The target was an archaeal DUF5655 domain-containing protein.

Target sequence: MKNPGHLFLWARLAEIVRDGSAGLPVTVDEPGDLRIETGAGRPFASVRIQLHHVGVYLLPLYYYPYILPSSLESKKSGAATLRFTNEEDAMIGELGTLIERCLSTIGNY

Starting nanobody (VHH), numbered sequentially along the chain: QLQLVESGGGLVQAGGSMRLSCAASRNFKISEGGWHRQAPGKQRELVAKILLGFTEYADSVKGRFTISRDNTKNTVYLQMNSLKVEDTAVYYCAASTLYSNDWYWGQGTQVTVSS

Modelled complex:
Amino acid sequence: MKNPGHLFLWARLAEIVRDGSAGLPVTVDEPGDLRIETGAGRPFASVRIQLHHVGVYLLPLYYYPYILPSSLESKKSGAATLRFTNEEDAMIGELGTLIERCLSTIGNY
Amino acid sequence: QLQLVESGGGLVQAGGSMRLSCAASRNFKISEGGWHRQAPGKQRELVAKILLGFTEYADSVKGRFTISRDNTKNTVYLQMNSLKVEDTAVYYCAASTLYSNDWYWGQGTQVTVSS
Repeated sequence: MKNPGHLFLWARLAEIVRDGSAGLPVTVDEPGDLRIETGAGRPFASVRIQLHHVGVYLLPLYYYPYILPSSLESKKSGAATLRFTNEEDAMIGELGTLIERCLSTIGNY
Repeated sequence: QLQLVESGGGLVQAGGSMRLSCAASRNFKISEGGWHRQAPGKQRELVAKILLGFTEYADSVKGRFTISRDNTKNTVYLQMNSLKVEDTAVYYCAASTLYSNDWYWGQGTQVTVSS
């Protein structure tokens, strides 16, 4: 694990993503690394500890960038990843809305 | 609204053990649970926290205190062993829910360790 000091931040983000993605296959589920695919076997989401942050990768966000809530714009890194550094970040709860929007897209690709 | 009910405090001699319990309202799913304490004249400090089975402890209690949870009872526990007079404080249960950044607090329970 690259940064065990982020384990609680990771766990909170992973819990939100897992809850919002209920019914989708979980392909990796270990401390610091959660990966979820669509039923068709394509990537959907991952939550992974990195050296200086926890990254939330969402493939639907790459294809449909307009689904990102404005409250999360400051967290975006690249086309499909959100970065978090603080488990008390007020915007973490907004991730649930984004996951719901991501789910609505999986029939389109 | 999430409600937390603490139990288990009281008077204990130094070297003894005590178990605190914190039951949450049955209709709420706890995400993170924790115990904090406040001694007279001091700031409230984190004692232990637990999320998804991962635990973290204050240095002063490591090896003596154990936090655990029972998801079927929606309850968080603090097992306190090898108690010292310095552990005397009001102990507060704290918990958060999945999508809220708000922390909910119990009313507190007094733990008094006598020599």

All structures and effects on binding described here came from computational prediction, not from laboratory measurement.

Predicted binding after the first step, L98F, was far worse than that of the starting design, which served as the reference. Leu98, in the binder's CDR3, had rested against Glu15, Ile16 and Asp19 on a target helix. With phenylalanine there, the binder could not be placed reliably on the target. A rigid ring may have been a poor fit for the space that leucine filled, and the edit was dropped.

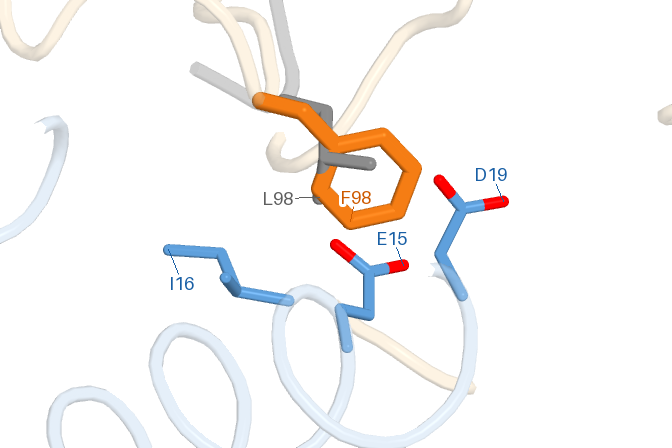
L98F beside target Glu15, Ile16 and Asp19, with the old side chain in gray, the new one in orange and target residues in blue. In every panel, a dashed line is a polar contact in that particular model; the text counts only contacts that most of the models share.

S31H was worth a look because it severely impaired predicted binding. Ser31 in CDR1 had formed a hydrogen bond with target Glu15, and the variant had no dependable binding orientation. Histidine can also form hydrogen bonds, but its ring was perhaps too large to do so from this position. Serine stayed.

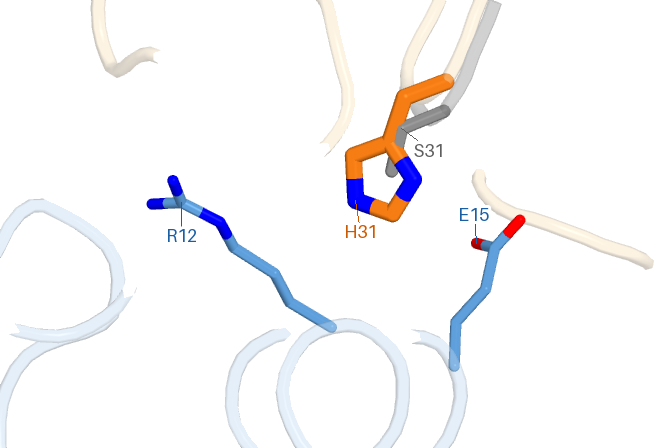
S31H with target Arg12 and Glu15.

Following N101K, the binder was predicted to bind about as strongly as before. Asn101 in CDR3 had made hydrogen bonds to target Arg12 and to the backbone of target Asp89 and Ala90, whereas lysine only grazed Ala90. Losing those bonds at no evident cost suggested that they contributed little. The reference was unchanged.

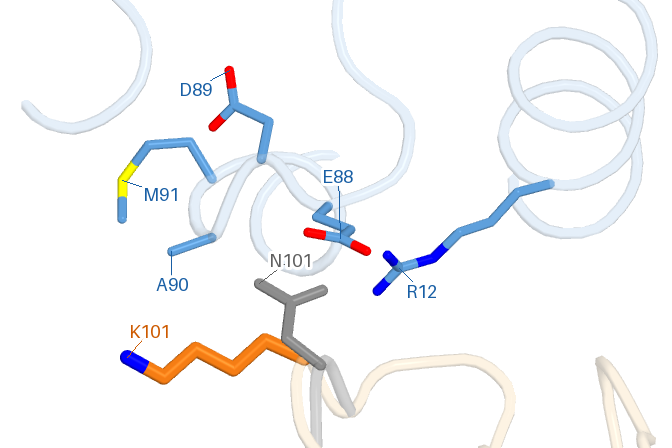
N101K with target Arg12 and the stretch from Glu88 to Met91.

With F54W+L98D swapped in, the nanobody ended up a far weaker binder in the prediction. Phe54 in CDR2 had occupied a hydrophobic patch formed by target Leu7, Phe8, Trp10, Ala11 and Pro31, while binder Leu98 had covered target Ile16 and its acidic neighbours. No trustworthy complex emerged. Tryptophan may have overfilled the patch, and aspartate may have been repelled by target Glu15 and Asp19, but the effects could not be separated. Both edits were discarded.

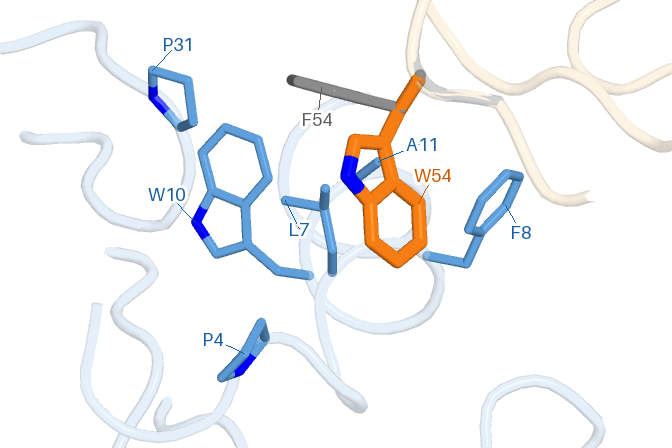
F54W laid onto the earlier design's pose, among target Pro4, Leu7, Phe8, Trp10, Ala11 and Pro31.

As for the N101W variant, it was predicted to bind the target worse. Its position on the target was uncertain, so nothing could be said about what replaced the contacts of binder Asn101. Since lysine had given up the same hydrogen bonds harmlessly, the bulk of tryptophan near target Asp89 and Ala90 was the likelier cause. The edit was not kept.

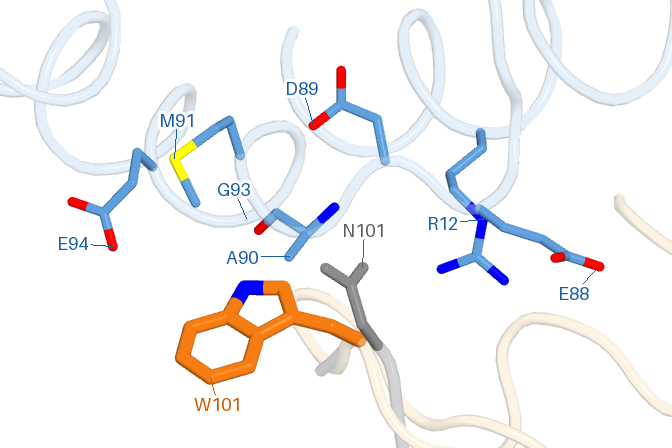
N101W with nearby target residues, including Arg12, Asp89, Ala90 and Glu94.

Computed binding after L98V fell far below that of the reference, and the edit was rejected. The model did not settle on a bound arrangement. Valine is hydrophobic but shorter than leucine and branched closer to the backbone, so it may have failed to span target Glu15, Ile16 and Asp19. Together with L98F, this step suggested that shape mattered here as well as hydrophobicity.

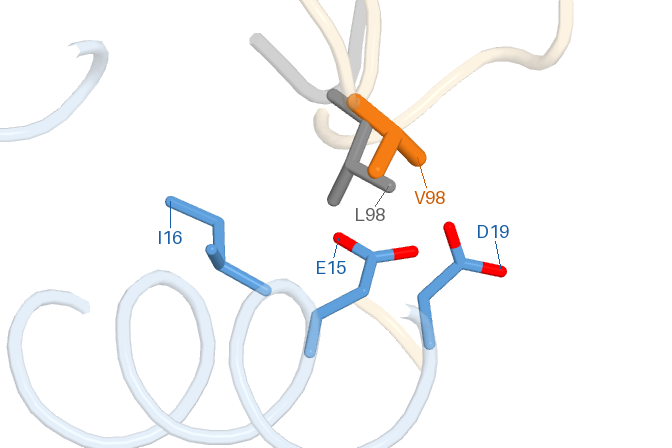
L98V facing target Glu15, Ile16 and Asp19.

I50G sharply reduced modelled binding. Ile50 in CDR2 had made only glancing contact with target Phe8, yet without it the binder had no reliable placement. So small a contact did not explain the loss. Glycine removes the side chain and frees the backbone, which may have unsettled the binder's neighbouring contact residues, Lys49 and Leu51. Isoleucine was retained.

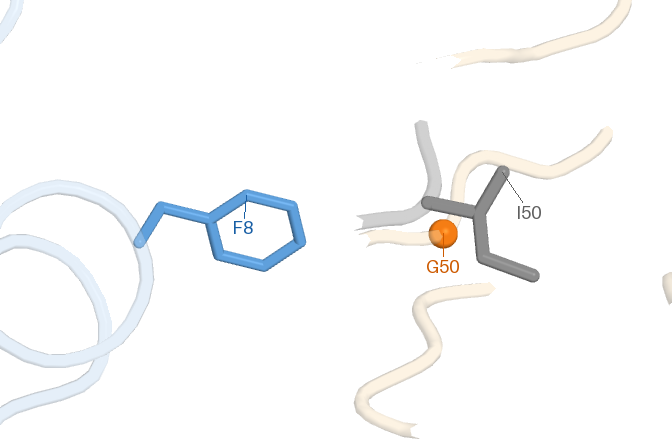
I50G near target Phe8.

After T55S, the binder was expected to hold the target about as well as before. Both threonine and serine at this CDR2 position merely brushed target Phe8, so the missing methyl group seemed unimportant. Binder Asn101 also lost its hydrogen bond to the backbone of target Asp89, again without an evident penalty. The starting design remained the reference.

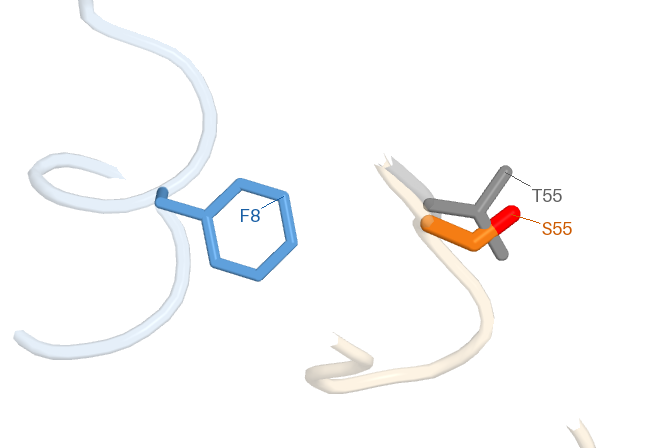
T55S near target Phe8.

Introducing E56W+N101E left a weaker predicted binder. Glu56 in CDR2 had lain against target Phe8, and binder Asn101 had bonded to the backbone around target Asp89, but the variant's structure was too uncertain to show new contacts. Either a large indole beside Phe8 or a negative charge near Asp89 could have been responsible. Neither edit was carried forward.

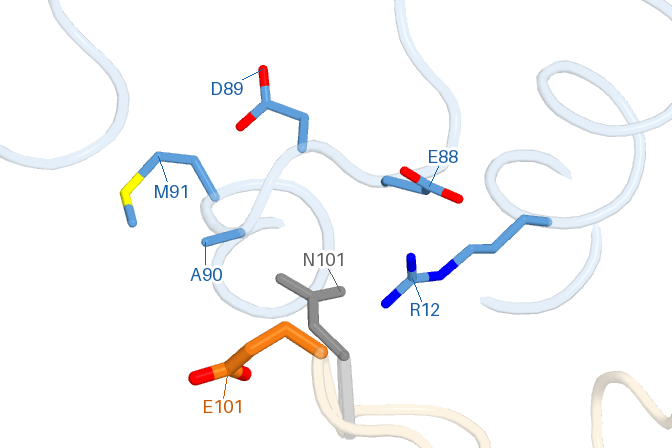
N101E with target Arg12, Glu88, Asp89, Ala90 and Met91.

In the case of E56Y+S100F, the variant was predicted to bind the target better. Binder Tyr56 kept the contact with target Phe8, now offering an aromatic ring in place of a carboxylate. In CDR3, Ser100 had made a backbone hydrogen bond to target Arg12, whereas Phe100 lay against both Arg12 and target Ile16. Both edits plausibly improved the cover of nonpolar surface, though neither could be credited alone.

The surroundings shifted too. Binder Glu32 gained a salt bridge with target Arg12 and was no longer close to the like-charged target Glu87, although binder Lys49 now sat near the positive Arg12. Binder Tyr99 gained contact with target Gly93 and lost its hydrogen bond to target Asp19, and binder Asn101 lost its bond to Arg12. This variant became the reference.

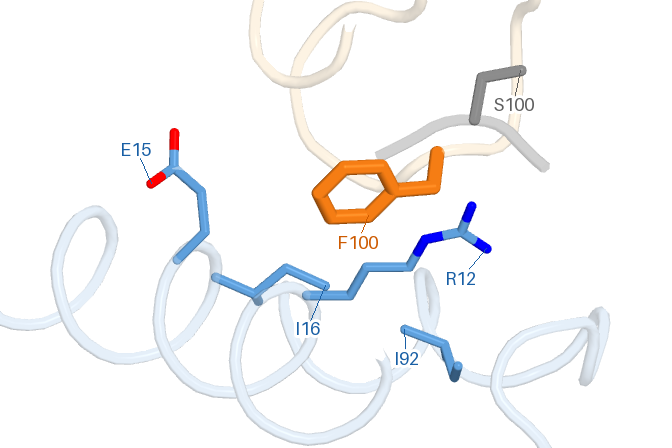
S100F with target Arg12, Glu15, Ile16 and Ile92.

Predicted binding after L52R was better than that of the new reference. Leu52 in CDR2 had touched target Ala11 and Glu15. Arginine instead ran along target Glu15 and Arg18 and formed a salt bridge with Glu15. Binder Leu51 also reached Glu15, while binder Ser31 lost its hydrogen bond to it. The new charge pair and packing apparently outweighed both that loss and the nearby positive charge of Arg18. L52R joined E56Y+S100F in the reference.

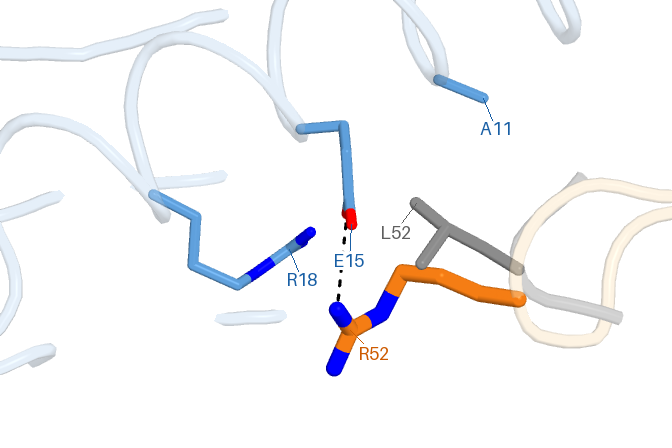
L52R with target Ala11, Glu15 and Arg18.

F100D greatly weakened computed binding. In the reference, binder Phe100 had covered target Arg12, Glu15 and Ile16, but aspartate scarcely reached Arg12 and formed no salt bridge with it. Binder Glu32 lost its own bridge to Arg12 and was again close to target Glu87, and binder Leu51 lost contact with Glu15. Added packing of binder Phe54 against target Phe8 and Ala11 did not compensate. Despite the nearby arginine, this site seemed to prefer a broad nonpolar side chain to a short acid, and phenylalanine was kept.

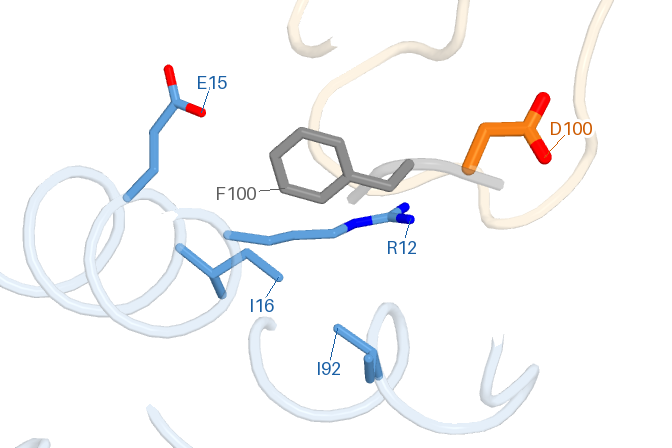
F100D with target Arg12, Glu15, Ile16 and Ile92.

With E32W+L51W in place, the design came out a far weaker binder in the model. Glu32 in CDR1 had touched target Phe8 and paired with target Arg12, while Leu51 in CDR2 had nestled among target Phe8, Ala11, Arg12 and Glu15. The variant could not be positioned with confidence. Two tryptophans probably crowded this closely fitted region, and one also removed the charge needed for the salt bridge, but their separate costs were unknown. The reference stood.

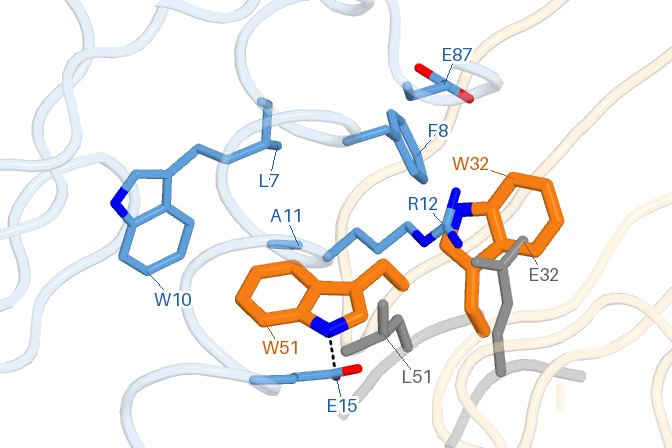
E32W+L51W with target residues including Phe8, Ala11, Arg12, Glu15 and Glu87.

Following K49L, the binder was predicted to bind much more weakly. Lys49 in CDR2 had leaned on target Phe8 and formed a salt bridge with Glu87 in a target loop. Leucine contacted target Leu7 and Phe8, but with the binder in a different orientation. The salt bridge may therefore have helped to orient the binder, at a benefit greater than any repulsion from target Arg12. Lysine stayed.

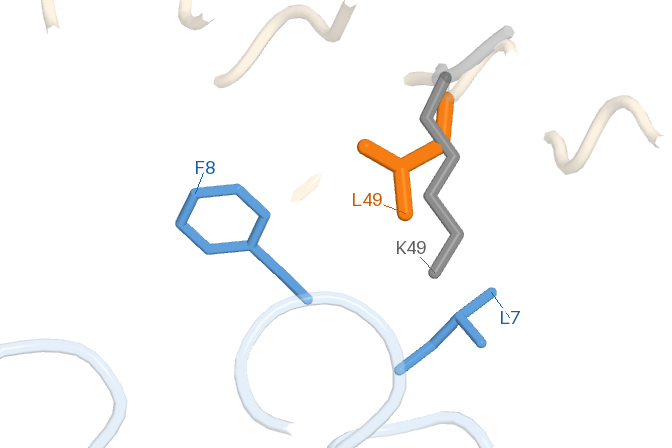
K49L with target Leu7 and Phe8, the old binder laid onto the new pose.

As for L98Y, this variant bound the target worse in the prediction. Binder Tyr98 kept only the contact with target Asp19, giving up those that leucine had made with Glu15 and Ile16, although binder Phe54 gained contact with target Ala11. As with phenylalanine earlier, an aromatic ring appeared to fit this part of the helix less well than leucine. The edit was set aside.

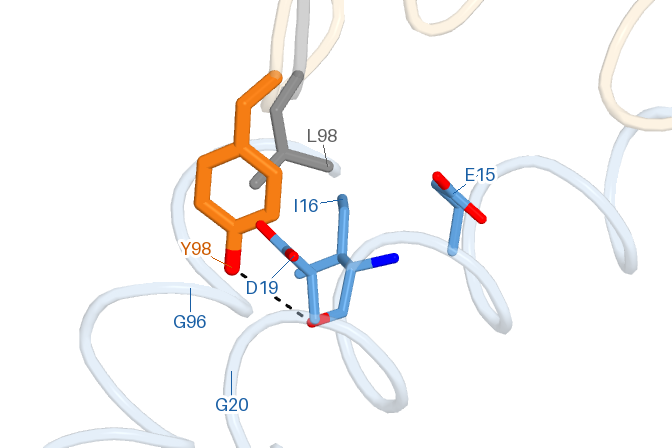
L98Y with target Glu15, Ile16, Asp19, Gly20 and Gly96.

Modelled binding after G53E was better than that of the reference. Neither glycine nor glutamate at this CDR2 position made a consistent contact with the target, so direct contacts did not explain the gain. The adjacent binder Phe54 picked up packing against target Phe8 and Ala11, though it had also done so with F100D. Replacing a flexible glycine may have steadied the loop, but that remained conjecture. G53E was added to the reference.

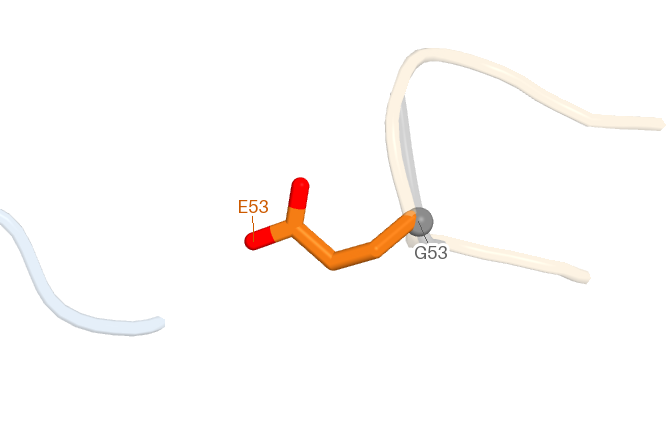
G53E, with no target residue close enough to be drawn.

L51I heavily impaired predicted binding. Isoleucine kept the contacts of binder Leu51 with target Phe8, Ala11 and Arg12 but missed target Glu15, against which binder Arg52 also stopped packing. Binder Glu32 lost its salt bridge to Arg12 and again lay near target Glu87. Hydrogen bonds returned from binder Ser31 to Glu15 and from binder Tyr99 to target Asp19, without making up the difference. Moving a single branch point seemed enough to disturb several neighbouring interactions, and leucine was kept.

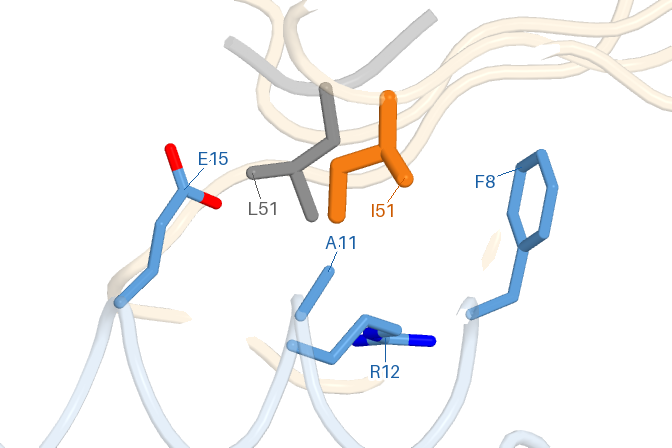
L51I with target Phe8, Ala11, Arg12 and Glu15.

The best design overall carried L52R+G53E+E56Y+S100F. It was predicted to bind far better than the starting nanobody, and its interface was modelled with confidence.

Final sequence: QLQLVESGGGLVQAGGSMRLSCAASRNFKISEGGWHRQAPGKQRELVAKILREFTYYADSVKGRFTISRDNTKNTVYLQMNSLKVEDTAVYYCAASTLYFNDWYWGQGTQVTVSS

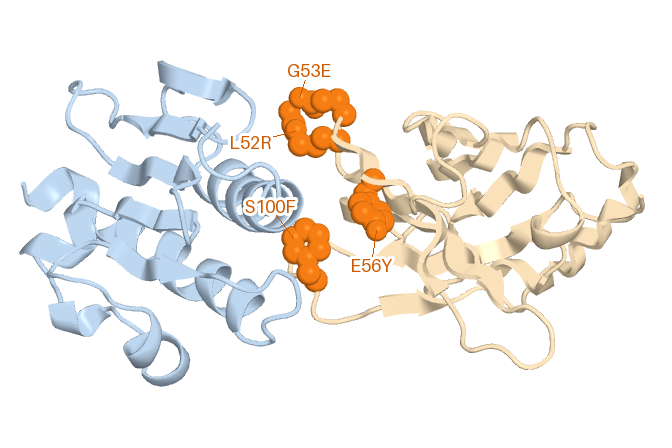
The whole final complex, with the target in pale blue, the binder in pale orange and the side chains of L52R+G53E+E56Y+S100F as orange spheres.

Taken together, the predictions favored a binder that covered the target helix from Leu7 to Asp19 with closely fitted nonpolar side chains. In CDR2, this meant aromatic Phe54 and Tyr56 around target Phe8, and Leu51 reaching from there to target Glu15. In CDR3, Leu98, Tyr99 and Phe100 gathered around target Ile16. The favored charges each had a partner: binder Glu32 with target Arg12, binder Lys49 with target Glu87, and binder Arg52 with target Glu15. Glutamate was preferred to glycine at binder position 53 despite making no steady contact, whereas the hydrogen bonds of binder Ser31, Tyr99 and Asn101 appeared dispensable.

On the binder, the predictions disfavored reshaping Leu51 or Leu98, even conservatively, removing the charge of Lys49, and placing aspartate at position 100, glycine at 50, histidine at 31 or tryptophan at 101. Tryptophan at positions 32, 51, 54 and 56 also appeared only in weaker predicted binders, although always alongside a second edit.